Student: The target is SH3 domain-binding glutamic acid-rich-like protein: MSAEIQVYISGSSGSQEIKKKQQRIIMILDGIKCNYSQVDISSDSDAKDKMREIVGDPHALPPQICRGDSYCGNYEAFDEAVESETLKEFLGI

The starting antibody Fv is: VH: QVQLVQSGAEVKKPGASVKVSCKASGYTFTNPNTHWVRQAPGQGLEWMGYIFGYNDEASYHQNFKDRVTMTRDTSISTAYMELSRLRSDDTAVYYCARYSFRKGQLSSLAIWGQGTTVTVSS VL: DIVMSQSPSSLSASVGDRVTITCKSSQSLFDSWDNKNWLAWYQQKPGKSPKLLIYWASTRASGVPDRFSGSGSGTDFTLTISSLQPEDFATYYCQQYYTGITFGQGTKLEIK

The predicted pose of the binder on its target:
């Protein structure tokens, strides 16, 4: 559980860009059959604060990818890892 | 309970470079971004940029982007700011600062180093 | 850059007075995502590092006396010291952290 991949998301986001990023991350993780969980911050200020604490940035917005309390990266870093074929290293799996 | 301890005062000549260190000590669960702010004698506070706590990426204010490099060494919990091609108007106190991520609270720059005086004179 | 303008540049007041300092930003600091104004206030005494007083426009930082309060929204913000104490002699800065960081030019408070 503590080593589980966690994807912080906003389920009620009004931003199409955020929605697209979240959907692509989920689609890819499902495709490689990665064990992960989604953490929806949309009505959970403690989860939003936790996400930002892990990232180390009060401006952090979903989606964010974490492994336990360790930060893996944002969408742009995830997408770079997919394109570079280094996704397992990015996730620490 | 996190403290930021900066390197000592520096005297430099125009055209030189200076590298200021900022060591984090104390207990922390995170590695927040480290910001750099300077203050010339008798003047206000001027933000220079920050370095991410989790990688080597940095964001610089446009006034400094051609001359500043911010780096980090996570093995000793230390951030660095290097300013090159120094001019006399770079004489200032240079501070490092961090957000505080207290439980349930995201504050602005709550944790400040003691400051490093850099004097640029011929 | 978001420009932060403070008023007044300096003032003198007596112990026990109520003091107000205003800060105006060149654009709104209200963020609808977080429902917060990304505005902070700092106190700086000569030779010392800045000390955070207020963040999110009105939230007092830990350990800050309750005589310090912040108010305002959007582009107009106020720091109030309700009963001035001798240790409140300092320079006060507002700061936006909505995008990048910009400080106001400072307000020097002198105690008579």
């Amino acid at each position: 559980m503590s080593a589980e991949i966690q994807v912080y998301i906003s389920g009620s986001s009004g931003s199409q860009e955020i929605k697209k990023k979240q959907q692509r991350i989920i689609m890819i993780l499902d495709g490689i059959k990665c064990n992960y969980s989604q953490v929806d911050i949309s009505s959970d200020s403690d989860a939003k604060d936790k996400m930002r604490e892990i990232v180390g940035d009060p401006h952090a917005l979903p989606p964010q990818i974490c492994r336990g309390d360790s930060y893996c990266g944002n969408y742009e870093a995830f997408d770079e890892a997919v394109e570079s074929e280094t996704l397992k290293e990015f996730l620490g799996i | 309970q996190v403290q930021l301890v900066q390197s000592g005062a520096e005297v430099k000549k125009p055209g030189a470079s200076v590298k200021v260190s900022c060591k984090a000590s104390g207990y922390t669960f995170t590695n927040p971004n480290t910001h750099w702010v300077r203050q010339a004698p008798g003047q206000g506070l001027e933000w220079m940029g920050y370095i991410f706590g989790y990688n080597d990426e940095a964001s610089y204010h446009q006034n400094f982007k051609d001359r500043v490099t911010m780096t980090r060494d996570t093995s000793i919990s230390t951030a660095y700011m290097e300013l090159s091609r120094l001019r006399s108007d770079d004489t200032a106190v240079y501070y490092c600062a961090r957000y505080s991520f207290r439980k349930g609270q995201l504050s602005s720059l709550a944790i400040w180093g003691q400051g490093t005086t850099v004097t640029v004179s011929s | 850059d978001i420009v932060m303008s403070q008023s007044p540049s300096s003032l003198s007041a007596s112990v026990g007075d109520r003091v107000t300092i205003t800060c105006k930003s060149s654009q709104s600091l209200f963020d609808s995502w977080d429902n917060k104004n990304w505005l902070a206030w700092y106190q700086q005494k000569p030779g010392k590092s800045p000390k955070l007083l207020i963040y999110w426009a009105s939230t007092r930082a830990s350990g800050v006396p309750d005589r310090f309060s912040g108010s305002g929204s959007g582009t107009d913000f106020t720091l109030t010291i309700s009963s001035l104490q001798p240790e409140d002699f300092a320079t006060y800065y507002c700061q936006q952290y909505y995008t990048g960081i910009t400080f106001g030019q400072g307000t020097k408070l002198e105690i008579k």

Where do they meet?

Tutor: Around target Arg52 to Pro62, a helix end and the following loop, with Lys48 and Tyr71 nearby. All structures and outcomes here are computed, not measured. HC and LC mark the antibody's heavy and light chains, each numbered sequentially; unmarked residues are the target's.

Student: What about alanine in place of HC Pro32, isoleucine in place of HC Tyr99 and HC Leu106, and phenylalanine in place of LC Trp33? The proline grazes Gly56, the tyrosine meets Pro58, the leucine Arg52 and Pro58, and the tryptophan Ser10, Ile18, Leu61 and Pro62.

Tutor: Predicted affinity is far lower. No reliable pose emerges, and no single edit can be blamed.

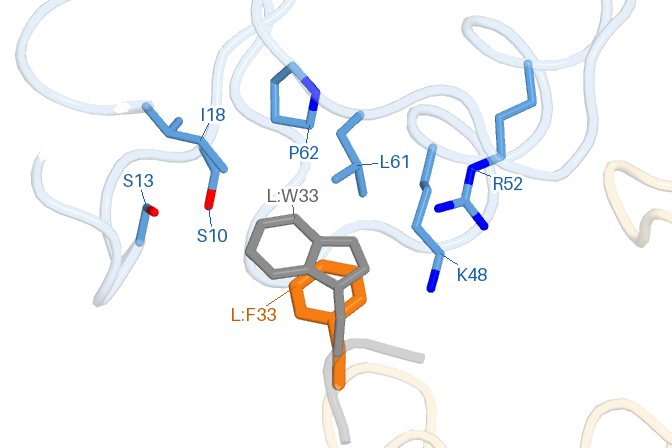
Phenylalanine in place of LC Trp33, overlaid on the earlier pose near Leu61 and Pro62, with old side chain gray, new orange and target blue. These views use one predicted model apiece and draw its polar contacts as dashes; the description keeps to bonds found in a majority of the models.

Student: And just valine in place of HC Tyr99, which rests against Pro58?

Tutor: That is predicted to be deleterious. The pose is uncertain, but valine may be too short to cover Pro58.

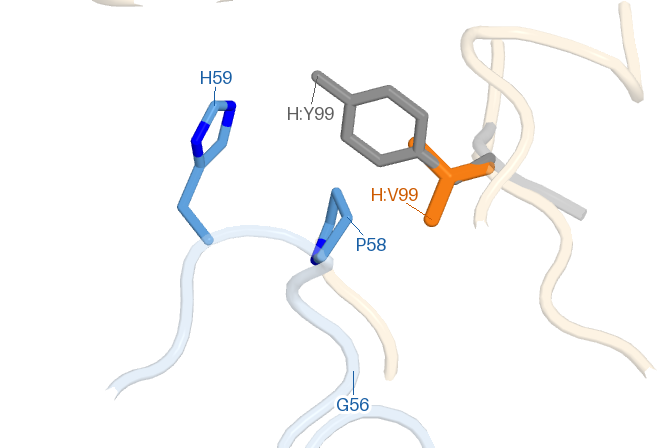
Valine in place of HC Tyr99, overlaid on the earlier pose near Pro58.

Student: Take aspartate in place of HC Tyr54, methionine in place of LC Trp33, glycine in place of LC Tyr97 and threonine in place of LC Tyr98. The originals respectively touch Tyr71, cover the Leu61 patch, hydrogen-bond to His59 and graze it.

Tutor: The modelled interaction gets much weaker, with no dependable pose. Stripping so much aromatic surface is a plausible cause.

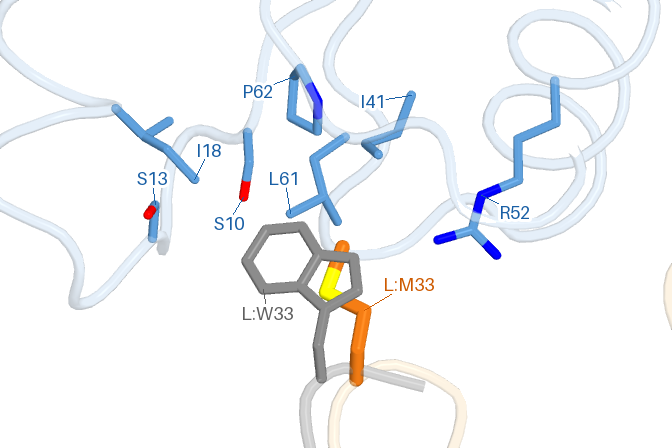
Methionine in place of LC Trp33, near Ile18, Leu61 and Pro62.

Student: What about asparagine in place of HC Phe29, which only brushes Glu53?

Tutor: Predicted affinity is much higher, making this the running best. The asparagine merely grazes Asp69, but HC Asn33 gains a hydrogen bond to Asp57. The benefit may be indirect, through a resettled loop.

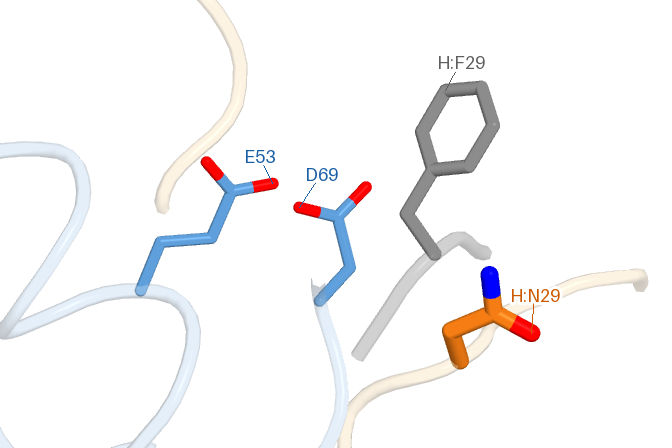
Asparagine in place of HC Phe29, near Glu53 and Asp69.

Student: Next come alanine in place of HC Pro32, leucine in place of HC Asn33, phenylalanine in place of HC Tyr54 and leucine in place of LC Tyr98. Beforehand, the proline touches Gly56, the asparagine bonds to Gly56 and Asp57, HC Tyr54 meets Ile54, Val55 and Tyr71, and LC Tyr98 grazes His59.

Tutor: This is a better predicted binder, and all four carry forward. HC Leu33 keeps the Gly56 backbone bond and lies against Asp57, while HC Phe54 covers Tyr71, Cys72 and Gly73. HC Asn29 and HC Asn31 bond to the Glu53 and Ile54 backbones, and HC Lys103 pairs with Asp46. These gains presumably outweigh packing lost at HC Thr30 and HC Phe52.

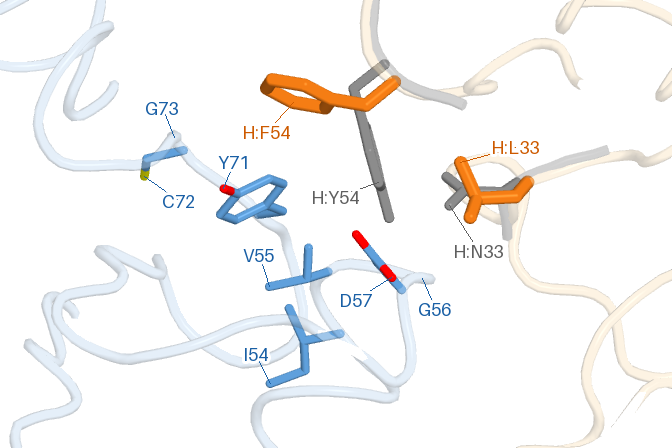
Phenylalanine in place of HC Tyr54 and leucine in place of HC Asn33, near Tyr71 and Asp57.

Student: Consider valine in place of HC Phe52, histidine in place of HC Phe54, phenylalanine in place of HC Tyr99 and aspartate in place of HC Ser107. The first brushes Val55 and Tyr71, the second covers the Tyr71 strand, and the others meet Pro58, the serine only lightly.

Tutor: Together they are predicted to be very harmful. HC Val52 and HC Asp107 make no lasting contact, HC His54 keeps only Tyr71, and the Asp46 salt bridge goes. HC Phe99 still meets Pro58, so the trouble may lie elsewhere.

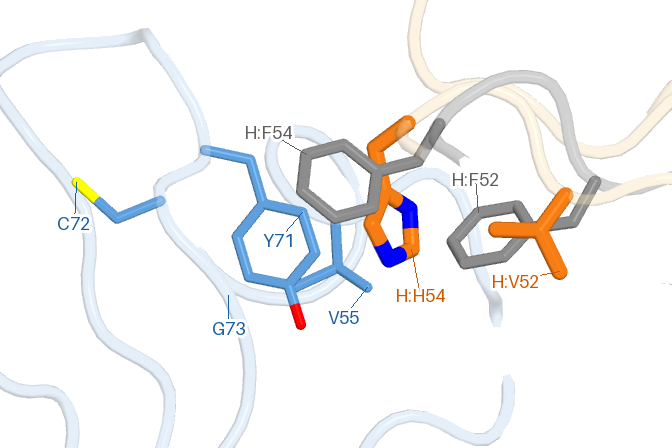
Histidine in place of HC Phe54 and valine in place of HC Phe52, near Val55 and Tyr71.

Student: And asparagine in place of HC Phe101, which spans Arg52, Glu53 and Gly56 through Pro58?

Tutor: Predicted affinity is lower. Asparagine only skims Glu53, and the Asp46 bridge is lost. This broad surface seems to need a large ring.

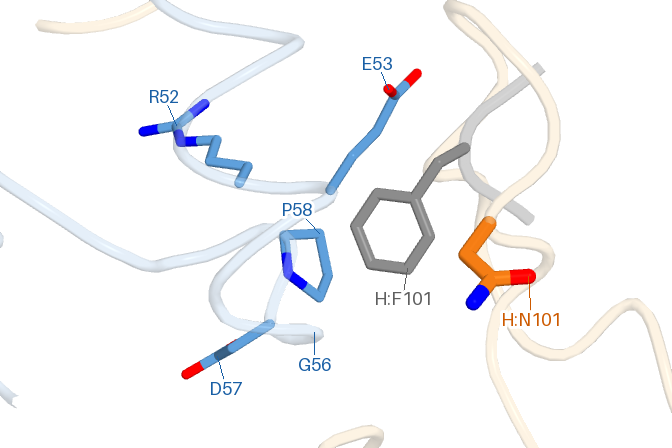
Asparagine in place of HC Phe101, near Arg52, Glu53 and Pro58.

Student: What of phenylalanine in place of HC Asn31, methionine in place of HC Phe54, arginine in place of HC Phe101 and isoleucine in place of HC Leu106? Those positions meet Ile54, the Tyr71 strand, the Arg52 surface and, faintly, Asp49.

Tutor: It is a far poorer predicted binder, without a trustworthy pose. Losing both rings and placing positive charge near Arg52 could contribute.

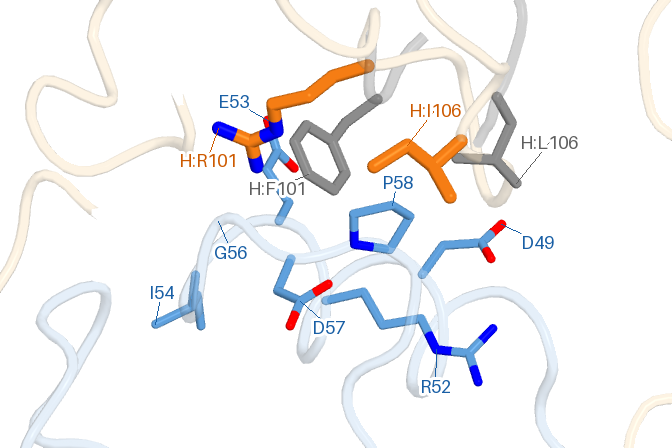
Arginine in place of HC Phe101 and isoleucine in place of HC Leu106, overlaid on the earlier pose near Asp49 and Arg52.

Student: Suppose proline returns in place of HC Ala32, which grazes Gly56, and tyrosine in place of HC Phe54, on the Tyr71 strand?

Tutor: The modelled interaction gets far weaker. Tyrosine bonds to the Cys72 backbone but leaves Gly73, and the Ile54 bond and Asp46 bridge disappear. Proline may constrain the loop, or the hydroxyl may shift the ring; the two aren't separated.

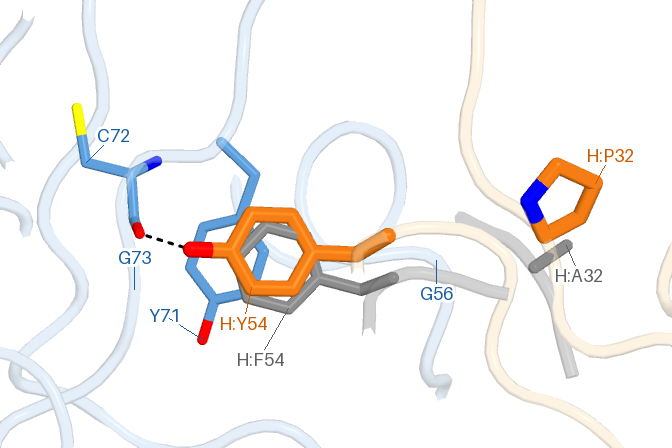
Tyrosine in place of HC Phe54 and proline in place of HC Ala32, near Cys72 and Gly56.

Student: How about glutamine in place of HC Asn31, arginine in place of HC Ser107, threonine in place of LC Asp34 and glutamate in place of LC Tyr97? The originals respectively bond to Ile54, brush Pro58, pair with Lys48 and Arg52, and bond to His59.

Tutor: Predicted affinity is much lower, and the pose is unresolved. Threonine cannot form aspartate's salt bridges, one likely cost.

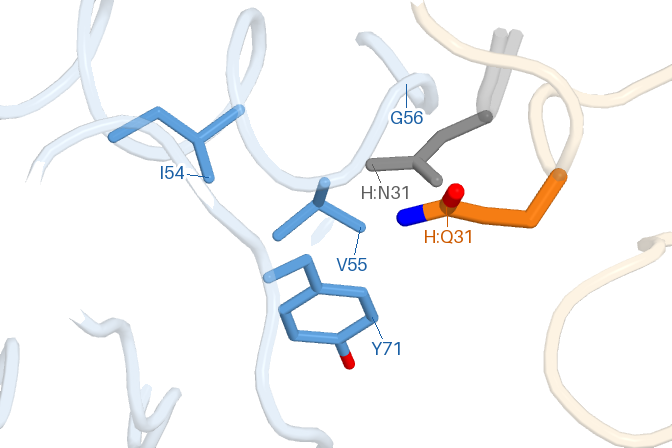
Glutamine in place of HC Asn31, near Ile54.

Student: And leucine in place of HC Phe52, lightly touching Val55 and Tyr71?

Tutor: That is predicted to be harmful. Like valine, leucine holds no steady contact, suggesting that the ring's reach matters.

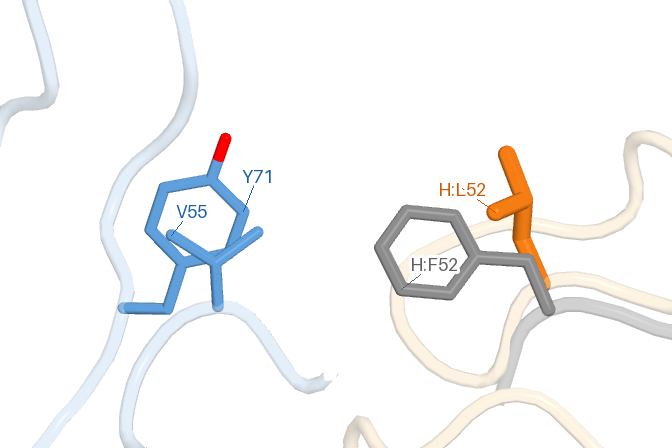
Leucine in place of HC Phe52, near Val55 and Tyr71.

Student: Take tryptophan in place of HC Tyr99, proline in place of HC Phe101, tyrosine in place of HC Leu106 and arginine in place of LC Trp38. The old aromatics all contact Pro58; the leucine skims Asp49.

Tutor: The set is predicted to be strongly deleterious. No pose is convincing, perhaps because the aromatic cradle around Pro58 is disrupted.

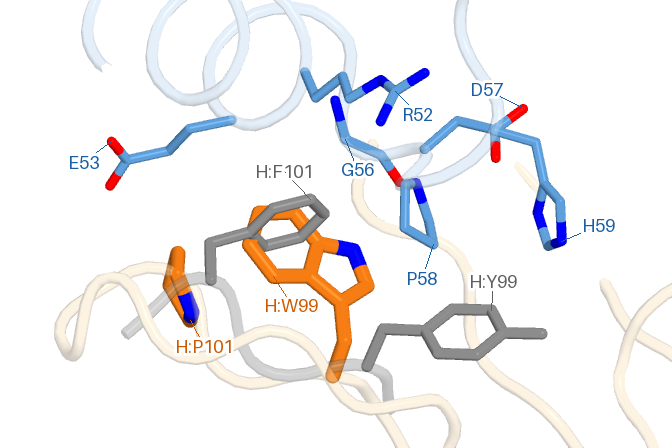
Proline in place of HC Phe101 and tryptophan in place of HC Tyr99, overlaid on the earlier pose near Pro58.

Student: What about isoleucine in place of both HC Lys103, which pairs with Asp46, and HC Leu106, which skims Asp49?

Tutor: The modelled interaction gets stronger, giving a new running best. HC Ile103 lies along Asp46, Asp49 and Lys50, and HC Ile106 against Asp49 and Pro58. The HC Gly104 backbone bonds to Asp49, and HC Phe52 settles on Val55. Close packing on this charged helix apparently outweighs the salt bridge.

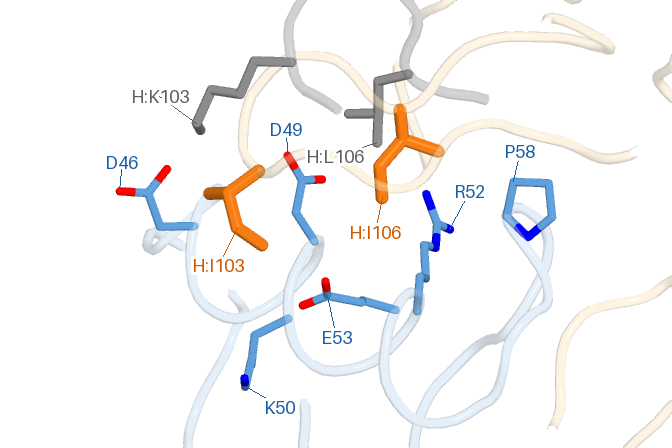
Isoleucine in place of HC Lys103 and HC Leu106 near Asp46 and Asp49, with the old binder overlaid on the new pose.

Student: Consider proline in place of HC Leu33, valine in place of HC Tyr99, phenylalanine in place of LC Trp33 and methionine in place of LC Tyr97. Their partners are Gly56 and Asp57; Pro58; Leu61 and Pro62; and His59.

Tutor: This is a much poorer predicted binder. The LC positions keep their partners, but the Gly56 bond vanishes, possibly because proline lacks an amide hydrogen. Valine scarcely reaches Pro58, and HC Ile103 leaves Asp46 and Asp49.

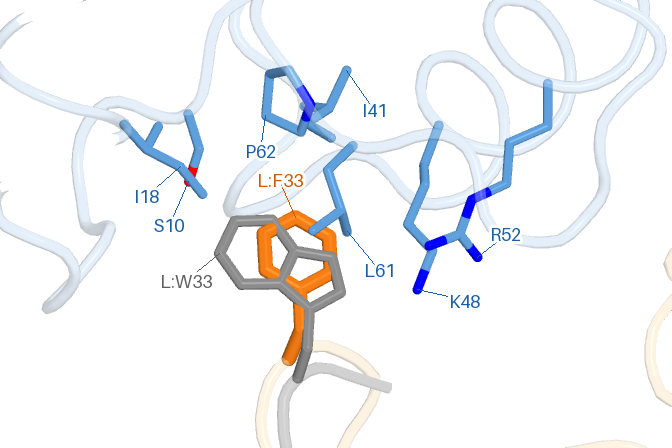
Phenylalanine in place of LC Trp33, near Ile41, Leu61 and Pro62.

Student: And asparagine in place of LC Tyr97, whose backbone bonds to His59?

Tutor: Predicted affinity is lower. That bond survives, while HC Ile103 loses Asp46; the local contacts don't explain the result.

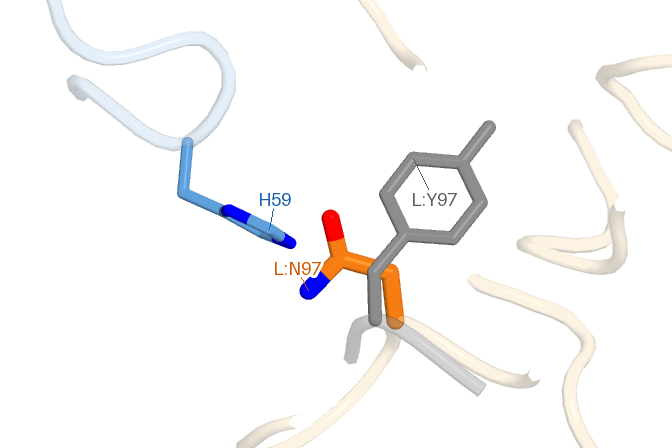
Asparagine in place of LC Tyr97, near His59.

Student: What about lysine in place of HC Gly104, whose backbone bonds to Asp49?

Tutor: It is predicted to be neutral, so glycine stays. Lysine keeps the bond and adds a salt bridge to Asp46, perhaps offset by the cost of shedding water.

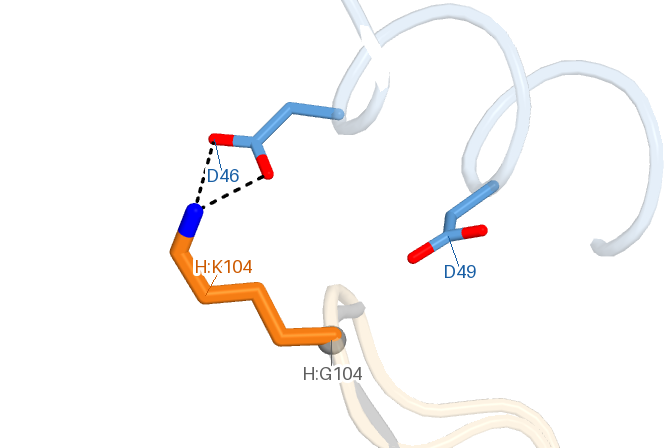
Lysine in place of HC Gly104, near Asp46 and Asp49.

Student: And valine in place of HC Ile106, against Asp49 and Pro58?

Tutor: Predicted affinity is about the same, and isoleucine stays. Valine keeps both contacts, so the extra carbon seems dispensable.

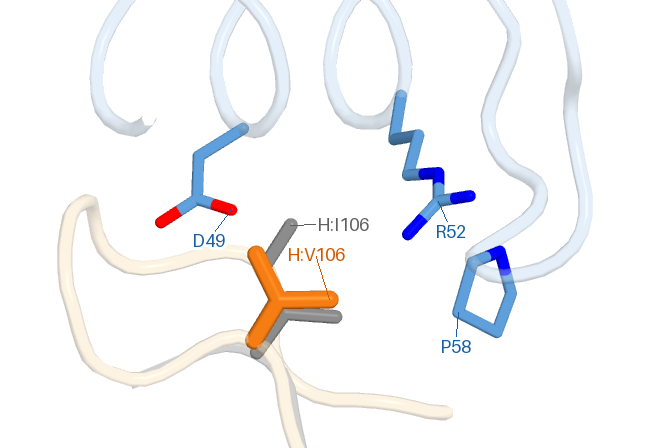
Valine in place of HC Ile106, near Asp49 and Pro58.

Student: Which design is best overall?

Tutor: The variant that introduces HC Ile103 and HC Ile106 together, with predicted affinity far higher than at the start: VH: QVQLVQSGAEVKKPGASVKVSCKASGYTNTNALTHWVRQAPGQGLEWMGYIFGFNDEASYHQNFKDRVTMTRDTSISTAYMELSRLRSDDTAVYYCARYSFRIGQISSLAIWGQGTTVTVSS VL: DIVMSQSPSSLSASVGDRVTITCKSSQSLFDSWDNKNWLAWYQQKPGKSPKLLIYWASTRASGVPDRFSGSGSGTDFTLTISSLQPEDFATYYCQQYLTGITFGQGTKLEIK

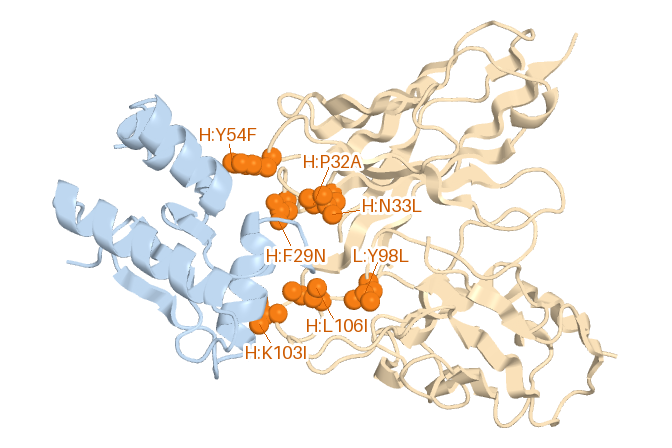
The final complex, target pale blue and binder pale orange, with changed side chains as orange spheres.

Student: What does this target want from a binder?

Tutor: The predictions favor aromatics around Pro58 (HC Tyr99, HC Phe101, LC Trp38) and at Val55 and the Tyr71 strand (HC Phe52, HC Phe54). They favor branched hydrophobic side chains at HC 103 and 106 along the helix, and hydrogen bonds to the target backbone from HC Asn29, HC Asn31 and the main chain of HC Leu33. LC Trp33 covers Leu61 and Pro62, LC Asp34 supplies negative charge for Lys48 and Arg52, and LC Tyr97 holds His59. They disfavor shrinking the contacting rings and, on evidence from combined edits only, proline at HC 32, 33 or 101.